Side-chain edits to a minibinder against TraL

A leucine on a helix of TraL, a conjugal transfer protein from Gammaproteobacteria, lay at the centre of this site, ringed by hydrophobic side chains from an 87-residue minibinder. All structures and outcomes here were computed, and none was measured in an experiment.

Target sequence: MKRKYFSIAVISLTLSIPAFAADQDDCAIWLCLPTGFPSGCSGAKSAFKNRIKHLRPPLPDLMSCVVDAPDGTMPNMDYQMGVVSYIPASQKCVKYEITGYGNTGPQYNCTQYEEIPAHYVDGPCIPSSYSSGTGPNGCTATHNYITVYQDGGVIGETYYWN

Starting binder: MLTDEELIEIAREKLRELEEEYGADKTLYLIFKPNEEGTRNAMALLRKKEDEEYVRIYLFLIKVTRKEDGSYEIKVEEFKSYERKIQ

Backbone model:
Amino acid sequence: MKRKYFSIAVISLTLSIPAFAADQDDCAIWLCLPTGFPSGCSGAKSAFKNRIKHLRPPLPDLMSCVVDAPDGTMPNMDYQMGVVSYIPASQKCVKYEITGYGNTGPQYNCTQYEEIPAHYVDGPCIPSSYSSGTGPNGCTATHNYITVYQDGGVIGETYYWN
Amino acid sequence: MLTDEELIEIAREKLRELEEEYGADKTLYLIFKPNEEGTRNAMALLRKKEDEEYVRIYLFLIKVTRKEDGSYEIKVEEFKSYERKIQ
Repeated sequence: MKRKYFSIAVISLTLSIPAFAADQDDCAIWLCLPTGFPSGCSGAKSAFKNRIKHLRPPLPDLMSCVVDAPDGTMPNMDYQMGVVSYIPASQKCVKYEITGYGNTGPQYNCTQYEEIPAHYVDGPCIPSSYSSGTGPNGCTATHNYITVYQDGGVIGETYYWN
Repeated sequence: MLTDEELIEIAREKLRELEEEYGADKTLYLIFKPNEEGTRNAMALLRKKEDEEYVRIYLFLIKVTRKEDGSYEIKVEEFKSYERKIQ
């Protein structure tokens, strides 16, 4: 009698093999990325870029690293990634002065501006110059993001890159 | 000779000391798998609320190395500390 359950167990073992080789630089991405890869995180940043370049998950499997929490249990770590539209800083006119009248109606001069800082909007930037443009108004680029969570709460900051 | 489990506990205690010393309100830390005999590395992100607008972030590397005489050596390196605006 031949049993096929042994084949399933072998498949599960092969899923673990890449995780055994995860080094400290890969595992450090879990802490370095939510801090924006500060000085001292150059190894982790290089490991992150390498993973993206080779179409690997941006963070290693958590079980391939020794992970601990204050109570000695493995923390519940996760991440979410996606894309955002970059909207550059701009100005909005908030006060006008009519300076005259021409053939096409009144002429205006802006006398007061309000600064609108650069920001992100959910979803990809599809410029209106494309016939199918559906991106947010004023966007110039699509950026990537990752947010890291511990026990369902955001830890550190969302990391953006292009 | 210290066991690997004892090295892990030494690293945990050091992480608790840093959390208290820096007044962290949020902590994330990892104790890494050993990458050389006798050494355990850990890394910690600590966050301290400075005021209603800003937090301070600290990132540490901790190395615990067992020694032949049955003692241990601990090295703590602060990679970075910096201030961020709360969003």

That leucine, target Leu31, met Leu28, Leu30, Met43, Leu45 and Leu59 on the binder's strands. The binder's first helix reached the target loop around Asp68 and Pro70, while its fourth strand lay against target Thr35, Pro38, Gly40 and Glu157. Each trial was made on, and compared with, the best design so far, called the baseline.

Trial 1 made M43L, and predicted affinity fell sharply. Binder Met43, on the second strand, had rested against target Ala28, Leu31 and Cys32, and the variant could not be placed reliably. Leucine is also hydrophobic, so this spot probably needed methionine's longer, unbranched shape.

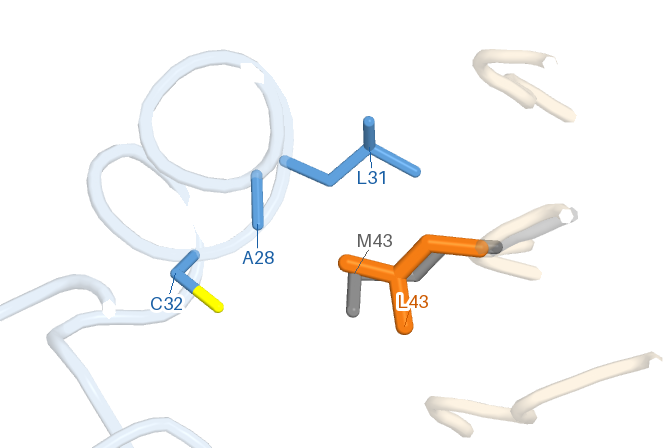
M43L is shown with the old side chain in gray, the new one in orange, and target Ala28, Leu31 and Cys32 in blue. Throughout, dashed lines are the polar contacts of just the one model drawn; the text follows the consensus of the predictions, so the two can differ.

In trial 2, K80V was predicted to strengthen binding and was kept. Both side chains touched target Pro38 from the fourth strand, so the contacts alone did not explain the gain. Valine favors strands and may have offered the proline ring a better nonpolar partner.

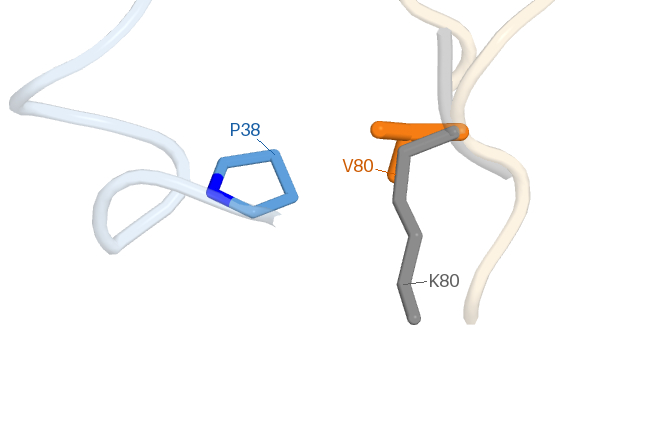
K80V is shown beside target Pro38.

F32L ranked lower in trial 3. Binder Phe32, in a loop, had touched target Gln24 and Cys27, whereas leucine reached only Gln24. Binder Asn41 also stopped packing against that glutamine. The smaller side chain apparently covered less of the target helix.

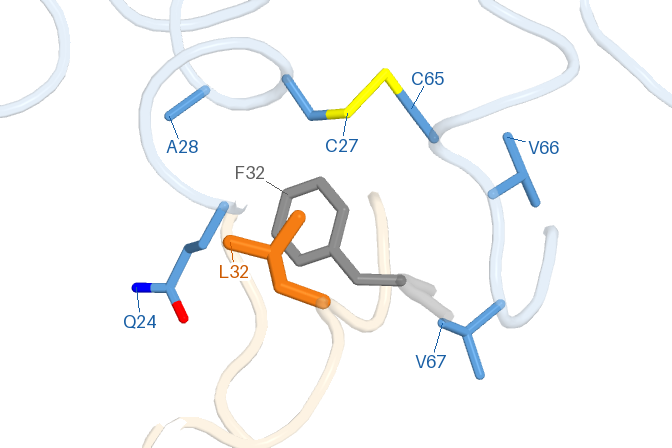
F32L is shown among target Gln24, Cys27, Ala28 and Cys65.

Trial 4 combined F32N+N41T, and predicted binding was far weaker. No dependable complex emerged. The edits removed the ring that met target Gln24 and Cys27, along with the second-strand amide that hydrogen-bonded to Gln24, and either loss could have mattered.

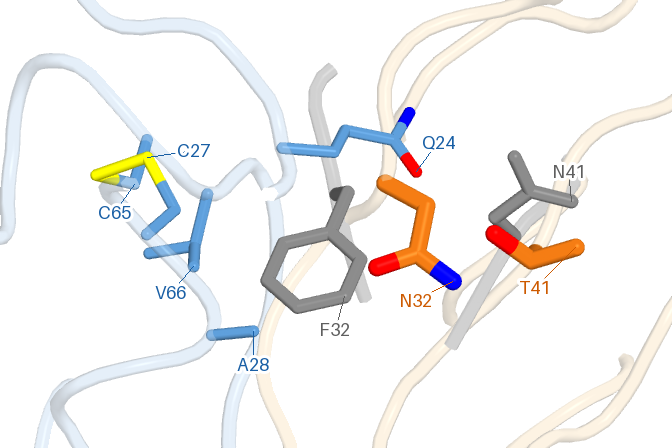
F32N+N41T is shown near target Gln24, Cys27 and Ala28.

With L28I+R40Y in trial 5, predicted affinity rose, and both edits entered the baseline. On the first strand, binder Leu28 had touched target Leu31, Met77 and Gln150, and isoleucine exchanged Leu31 for Ile155. On the second, binder Arg40 had grazed target Val67, while tyrosine found no consistent partner. The binder also shifted, so that its Leu45 and Leu59 left target Leu31 and its Thr27 lost a backbone hydrogen bond to target Gln150. Isoleucine may have suited the nonpolar patch better, but neither edit was tested alone.

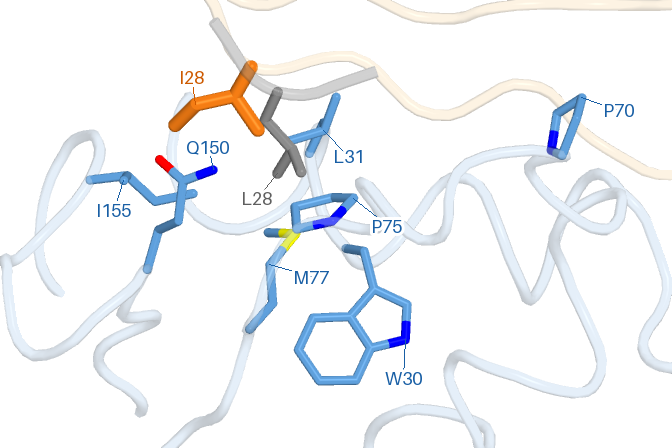
L28I is shown with target Leu31, Met77, Gln150 and Ile155.

Trial 6 introduced P34S, which ranked much lower. Binder Pro34 had only brushed target Gln24 from its loop, yet the variant had no trustworthy placement. So light a contact hardly explained this, and proline's restraint of the loop backbone is a likelier reason.

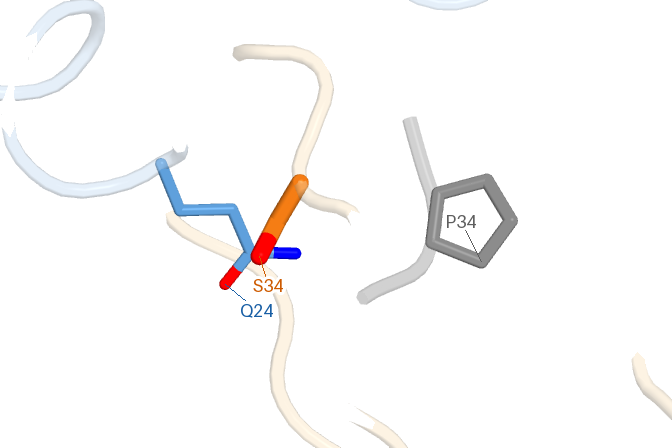
P34S is shown next to target Gln24.

N35S+Y82W, in trial 7, greatly decreased predicted affinity and left the binding mode unresolved. Binder Asn35, in the loop, had skimmed target Gln24, and binder Tyr82, on the fourth strand, had leaned on target Thr35. Tryptophan may have been too bulky, though a disturbed loop was also possible.

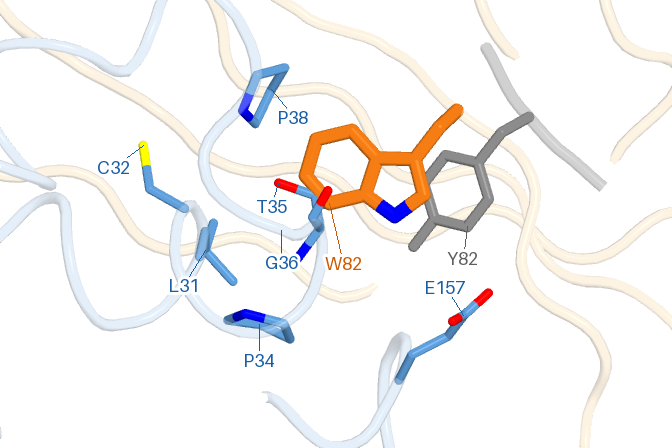
Y82W is shown with target Pro34, Thr35, Pro38 and Glu157.

Trial 8 paired P34D+N35A and was predicted to weaken binding severely. Both binder residues had made only glancing contact with target Gln24, and no convincing complex was found. As in trial 6, losing the proline may have loosened the loop.

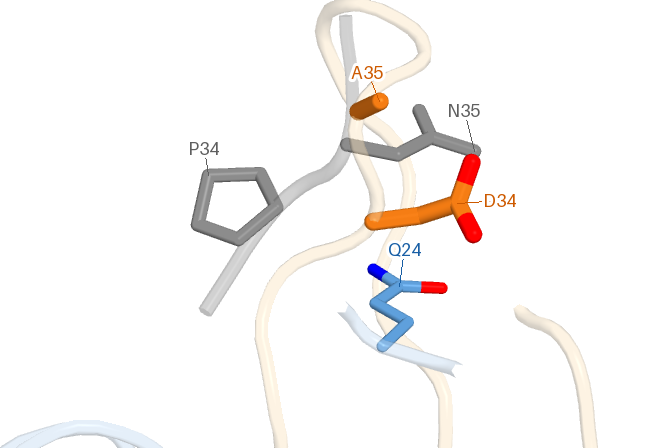
P34D+N35A is shown beside target Gln24.

After I8F+I28Q in trial 9, predicted binding was weaker. On the first helix, binder Phe8 kept isoleucine's contacts with target Val67 and Pro70 and added Ala69. Binder Gln28 hydrogen-bonded to target Gln150 but gave up the packing against Met77, Gln150 and Ile155. Contacts around target Gln24 rearranged, and binder Arg84 lost its bond to the backbone of target Gly156. Trading nonpolar packing for a polar bond was a plausible cost, although the edits were not separated.

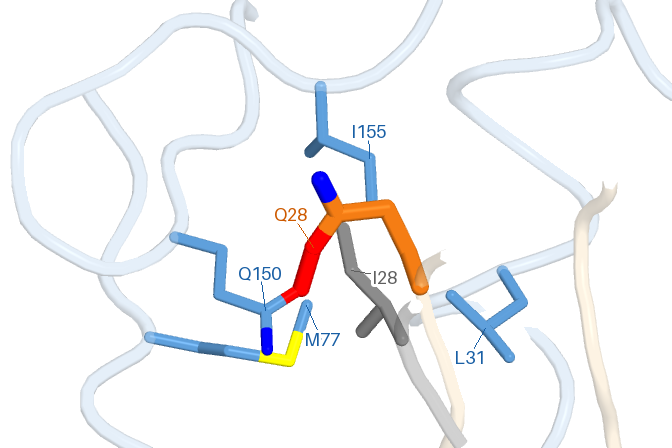
I28Q is shown among target Leu31, Met77, Gln150 and Ile155.

Trial 10 tried D4R+E83D, and predicted affinity fell steeply. Binder Asp4, on the first helix, had lain at the fringe of target Val67, and binder Glu83, on the fourth strand, at the fringe of target Glu157. The variant's position was uncertain, and these faint contacts did not explain why.

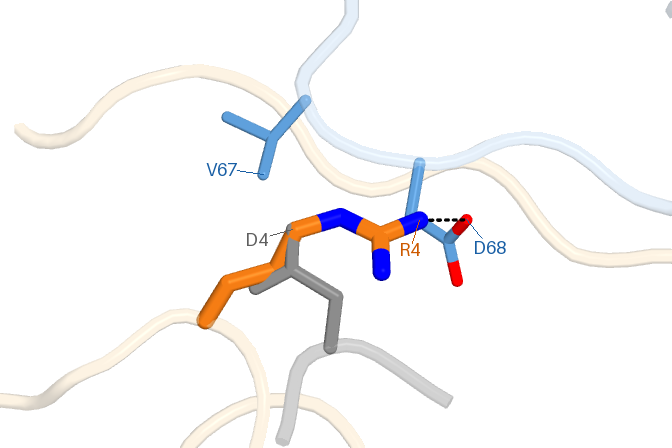
D4R is shown near target Val67 and Asp68.

I8A ranked far lower in trial 11. Binder Ile8 had covered target Val67 and Pro70, while alanine scarcely reached Val67. New contacts from binder Asn35 and Thr39 to target Gln24 did not compensate. This single edit suggested that the helix needed a sizeable nonpolar side chain against the target loop.

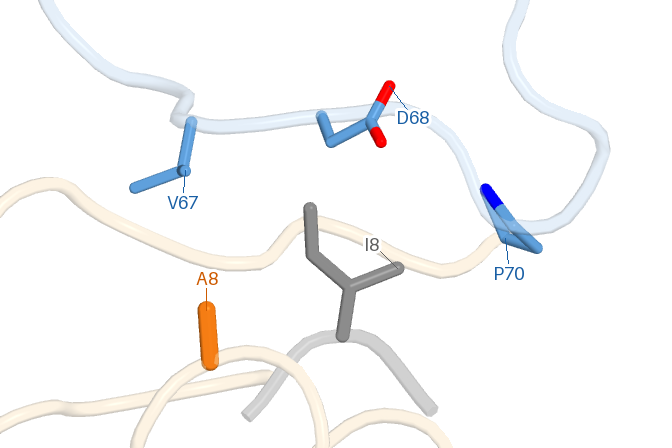
I8A is shown with target Val67, Asp68 and Pro70.

In trial 12, F32W+E83K made predicted binding much weaker, with no well-defined complex. Binder Phe32 had sat against target Cys27 and Ala28, where tryptophan may not have fitted. The other edit reversed a charge near target Glu157, and since position 83 also changed in trial 10, the larger ring could not take the blame alone.

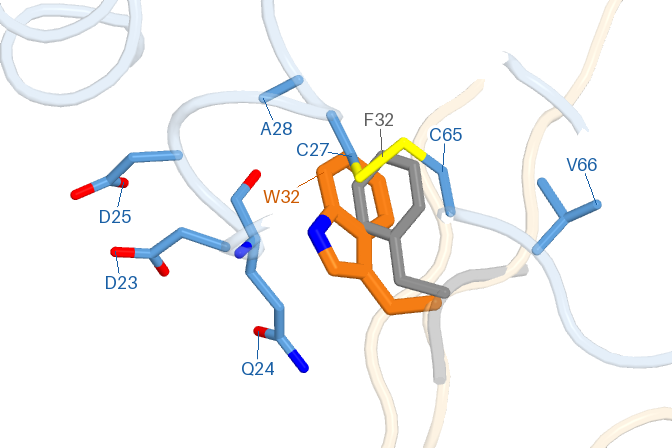
F32W is shown among target Gln24, Cys27, Ala28 and Cys65.

Trial 13 made F79L, which increased predicted affinity and was carried forward. In the baseline, binder Phe79 on the fourth strand no longer had a stable contact, whereas leucine settled against target Gly40. Farther away, binder Arg12 gained a hydrogen bond to the backbone of target Asp68 and packing against Pro70, and binder Phe32 reached target Cys65. Glycine leaves the backbone exposed, and the smaller leucine perhaps let the binder seat better over it.

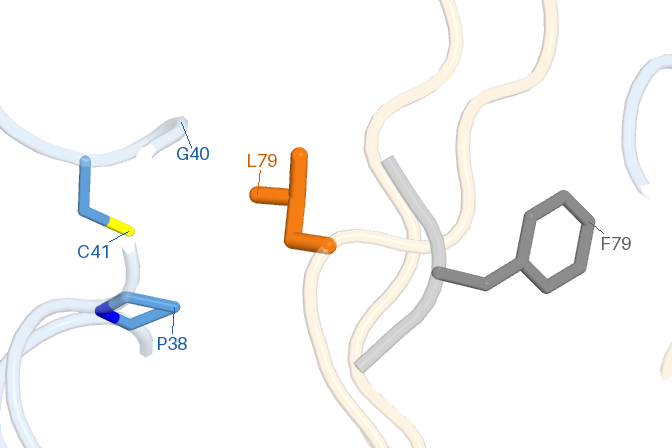
F79L is shown with target Pro38, Gly40 and Cys41.

Trial 14 repeated P34S on this baseline, and predicted affinity decreased. Serine turned proline's light touch on target Gln24 into a hydrogen bond, and binder Phe32 also met that glutamine. However, binder Leu30 lost target Val66 and Met77, and binder Ile31 stopped packing against target Val67. The new bond seemed not to repay the lost hydrophobic contact.

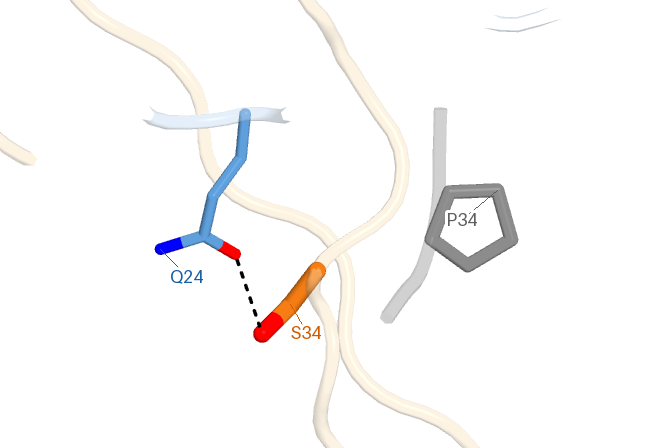
P34S is shown alongside target Gln24.

E19K+P34S, in trial 15, was predicted to weaken binding greatly. Binder position 19, on the first helix, had no regular partner before or after, and binder Ser34 only grazed target Ala21 and Gln24. The binder moved, its Arg12 trading the backbone bond to target Asp68 and the packing on Pro70 for a salt bridge with Asp68. Binder Leu30 again lost target Met77. The drop exceeded that from P34S alone in trial 14, so the charge reversal may have added an indirect cost.

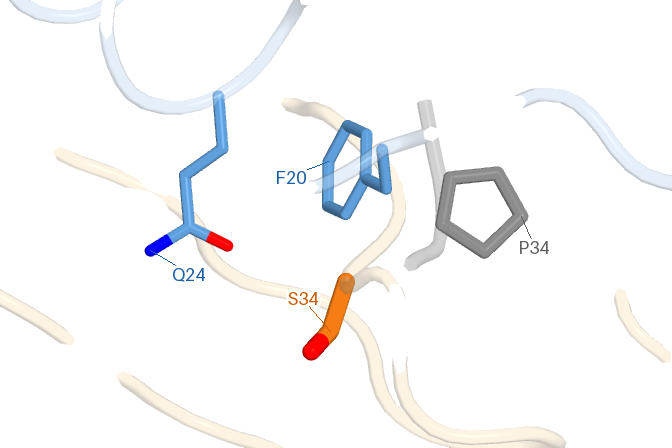
P34S is shown near target Phe20 and Gln24.

Trial 16 joined R12K+P34S and ranked lower. Binder Lys12, on the first helix, formed a salt bridge with target Asp68 in place of arginine's backbone bond and its contact with Pro70. Binder Ser34 hydrogen-bonded to target Gln24, while binder Leu30 and Ile31 lost packing against target Val66 and Val67, respectively. The resemblance to trial 14 pointed to the serine as the main cost.

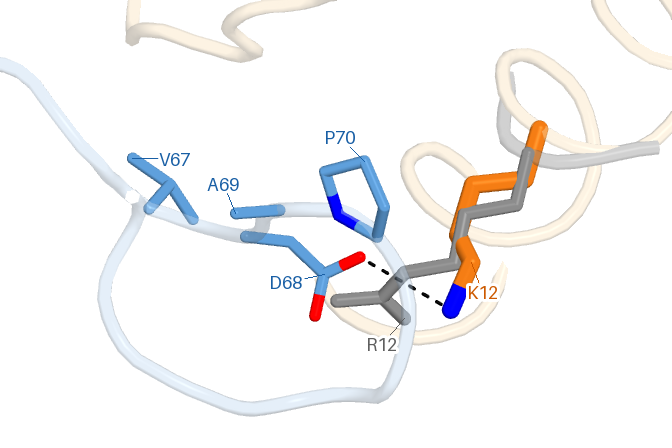
R12K is shown with target Val67, Asp68, Ala69 and Pro70.

With L2I+R12K in trial 17, predicted affinity was essentially unchanged, and the baseline stayed. Binder position 2, in the opening loop, made no lasting contact in either form. Binder Lys12 lost the bond to target Asp68 and merely brushed Pro70, while binder Glu36 picked up target Phe20. Arginine's contacts therefore appeared dispensable, unless the other changes offset their loss.

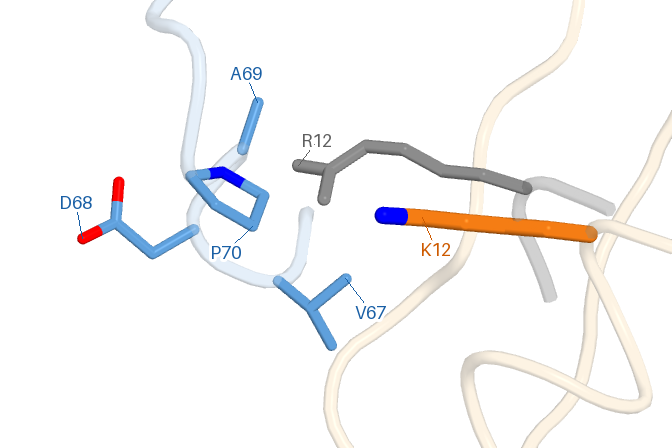
R12K is shown beside the target loop from Val67 to Pro70.

Trial 18 made L79D, and predicted binding was weaker. Where leucine had rested on target Gly40, aspartate touched target Pro38 and hydrogen-bonded to Ser39 and the Gly40 backbone. Binder Leu61 gained contact with that glycine, but binder Arg12 lost its bond to target Asp68. Stripping water from a carboxylate may have cost more than the new bonds returned.

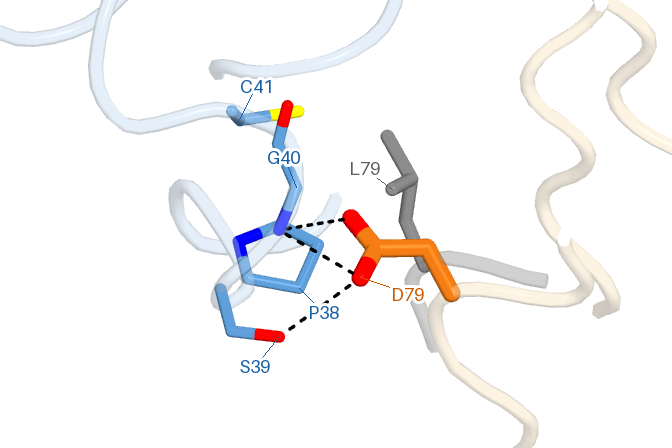
L79D is shown with target Pro38, Ser39, Gly40 and Cys41.

The best design overall came from trial 13 and carried L28I+R40Y+F79L+K80V. It ranked far higher than the start, with a confidently predicted interface. In that model, binder Tyr40 lay against target Val67, and binder Leu45 and Leu59 were back on target Leu31.

Final binder: MLTDEELIEIAREKLRELEEEYGADKTIYLIFKPNEEGTYNAMALLRKKEDEEYVRIYLFLIKVTRKEDGSYEIKVEELVSYERKIQ

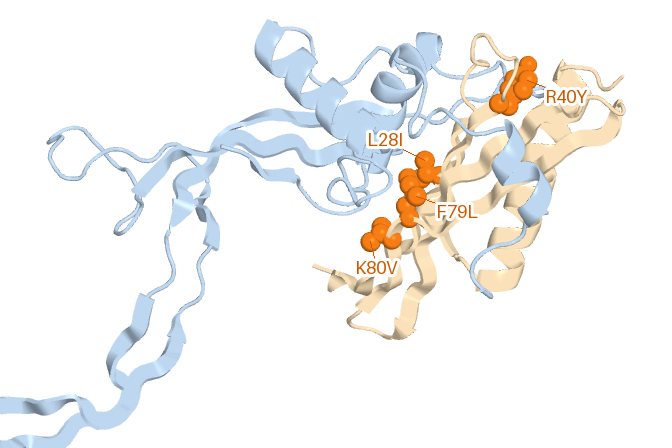
The whole final complex is shown with the target in pale blue, the binder in pale orange, and the side chains that differ from the start as orange spheres.

The predictions favored a hydrophobic sheet face over target Leu31, formed by binder Leu30, Met43, Leu45 and Leu59, with methionine strongly preferred to leucine at 43. Around it, they favored aliphatic binder side chains: Ile8 against target Val67, Leu79 against Gly40, Val80 against Pro38 and, on evidence from paired edits only, Ile28 against Met77 and Ile155. The binder loop near target Gln24 did best with Phe32 and Pro34. Backbone hydrogen bonds from binder Ile31 and Lys33 to target Val67 and Cys65, and polar contacts from binder Asn41, Tyr82 and Arg84, also featured in the model, though none was tested alone. Binder position 12 seemed to accept arginine or lysine. The predictions argued against shrinking binder Ile8 or Phe32, replacing binder Pro34, and giving up nonpolar packing to gain a side-chain hydrogen bond.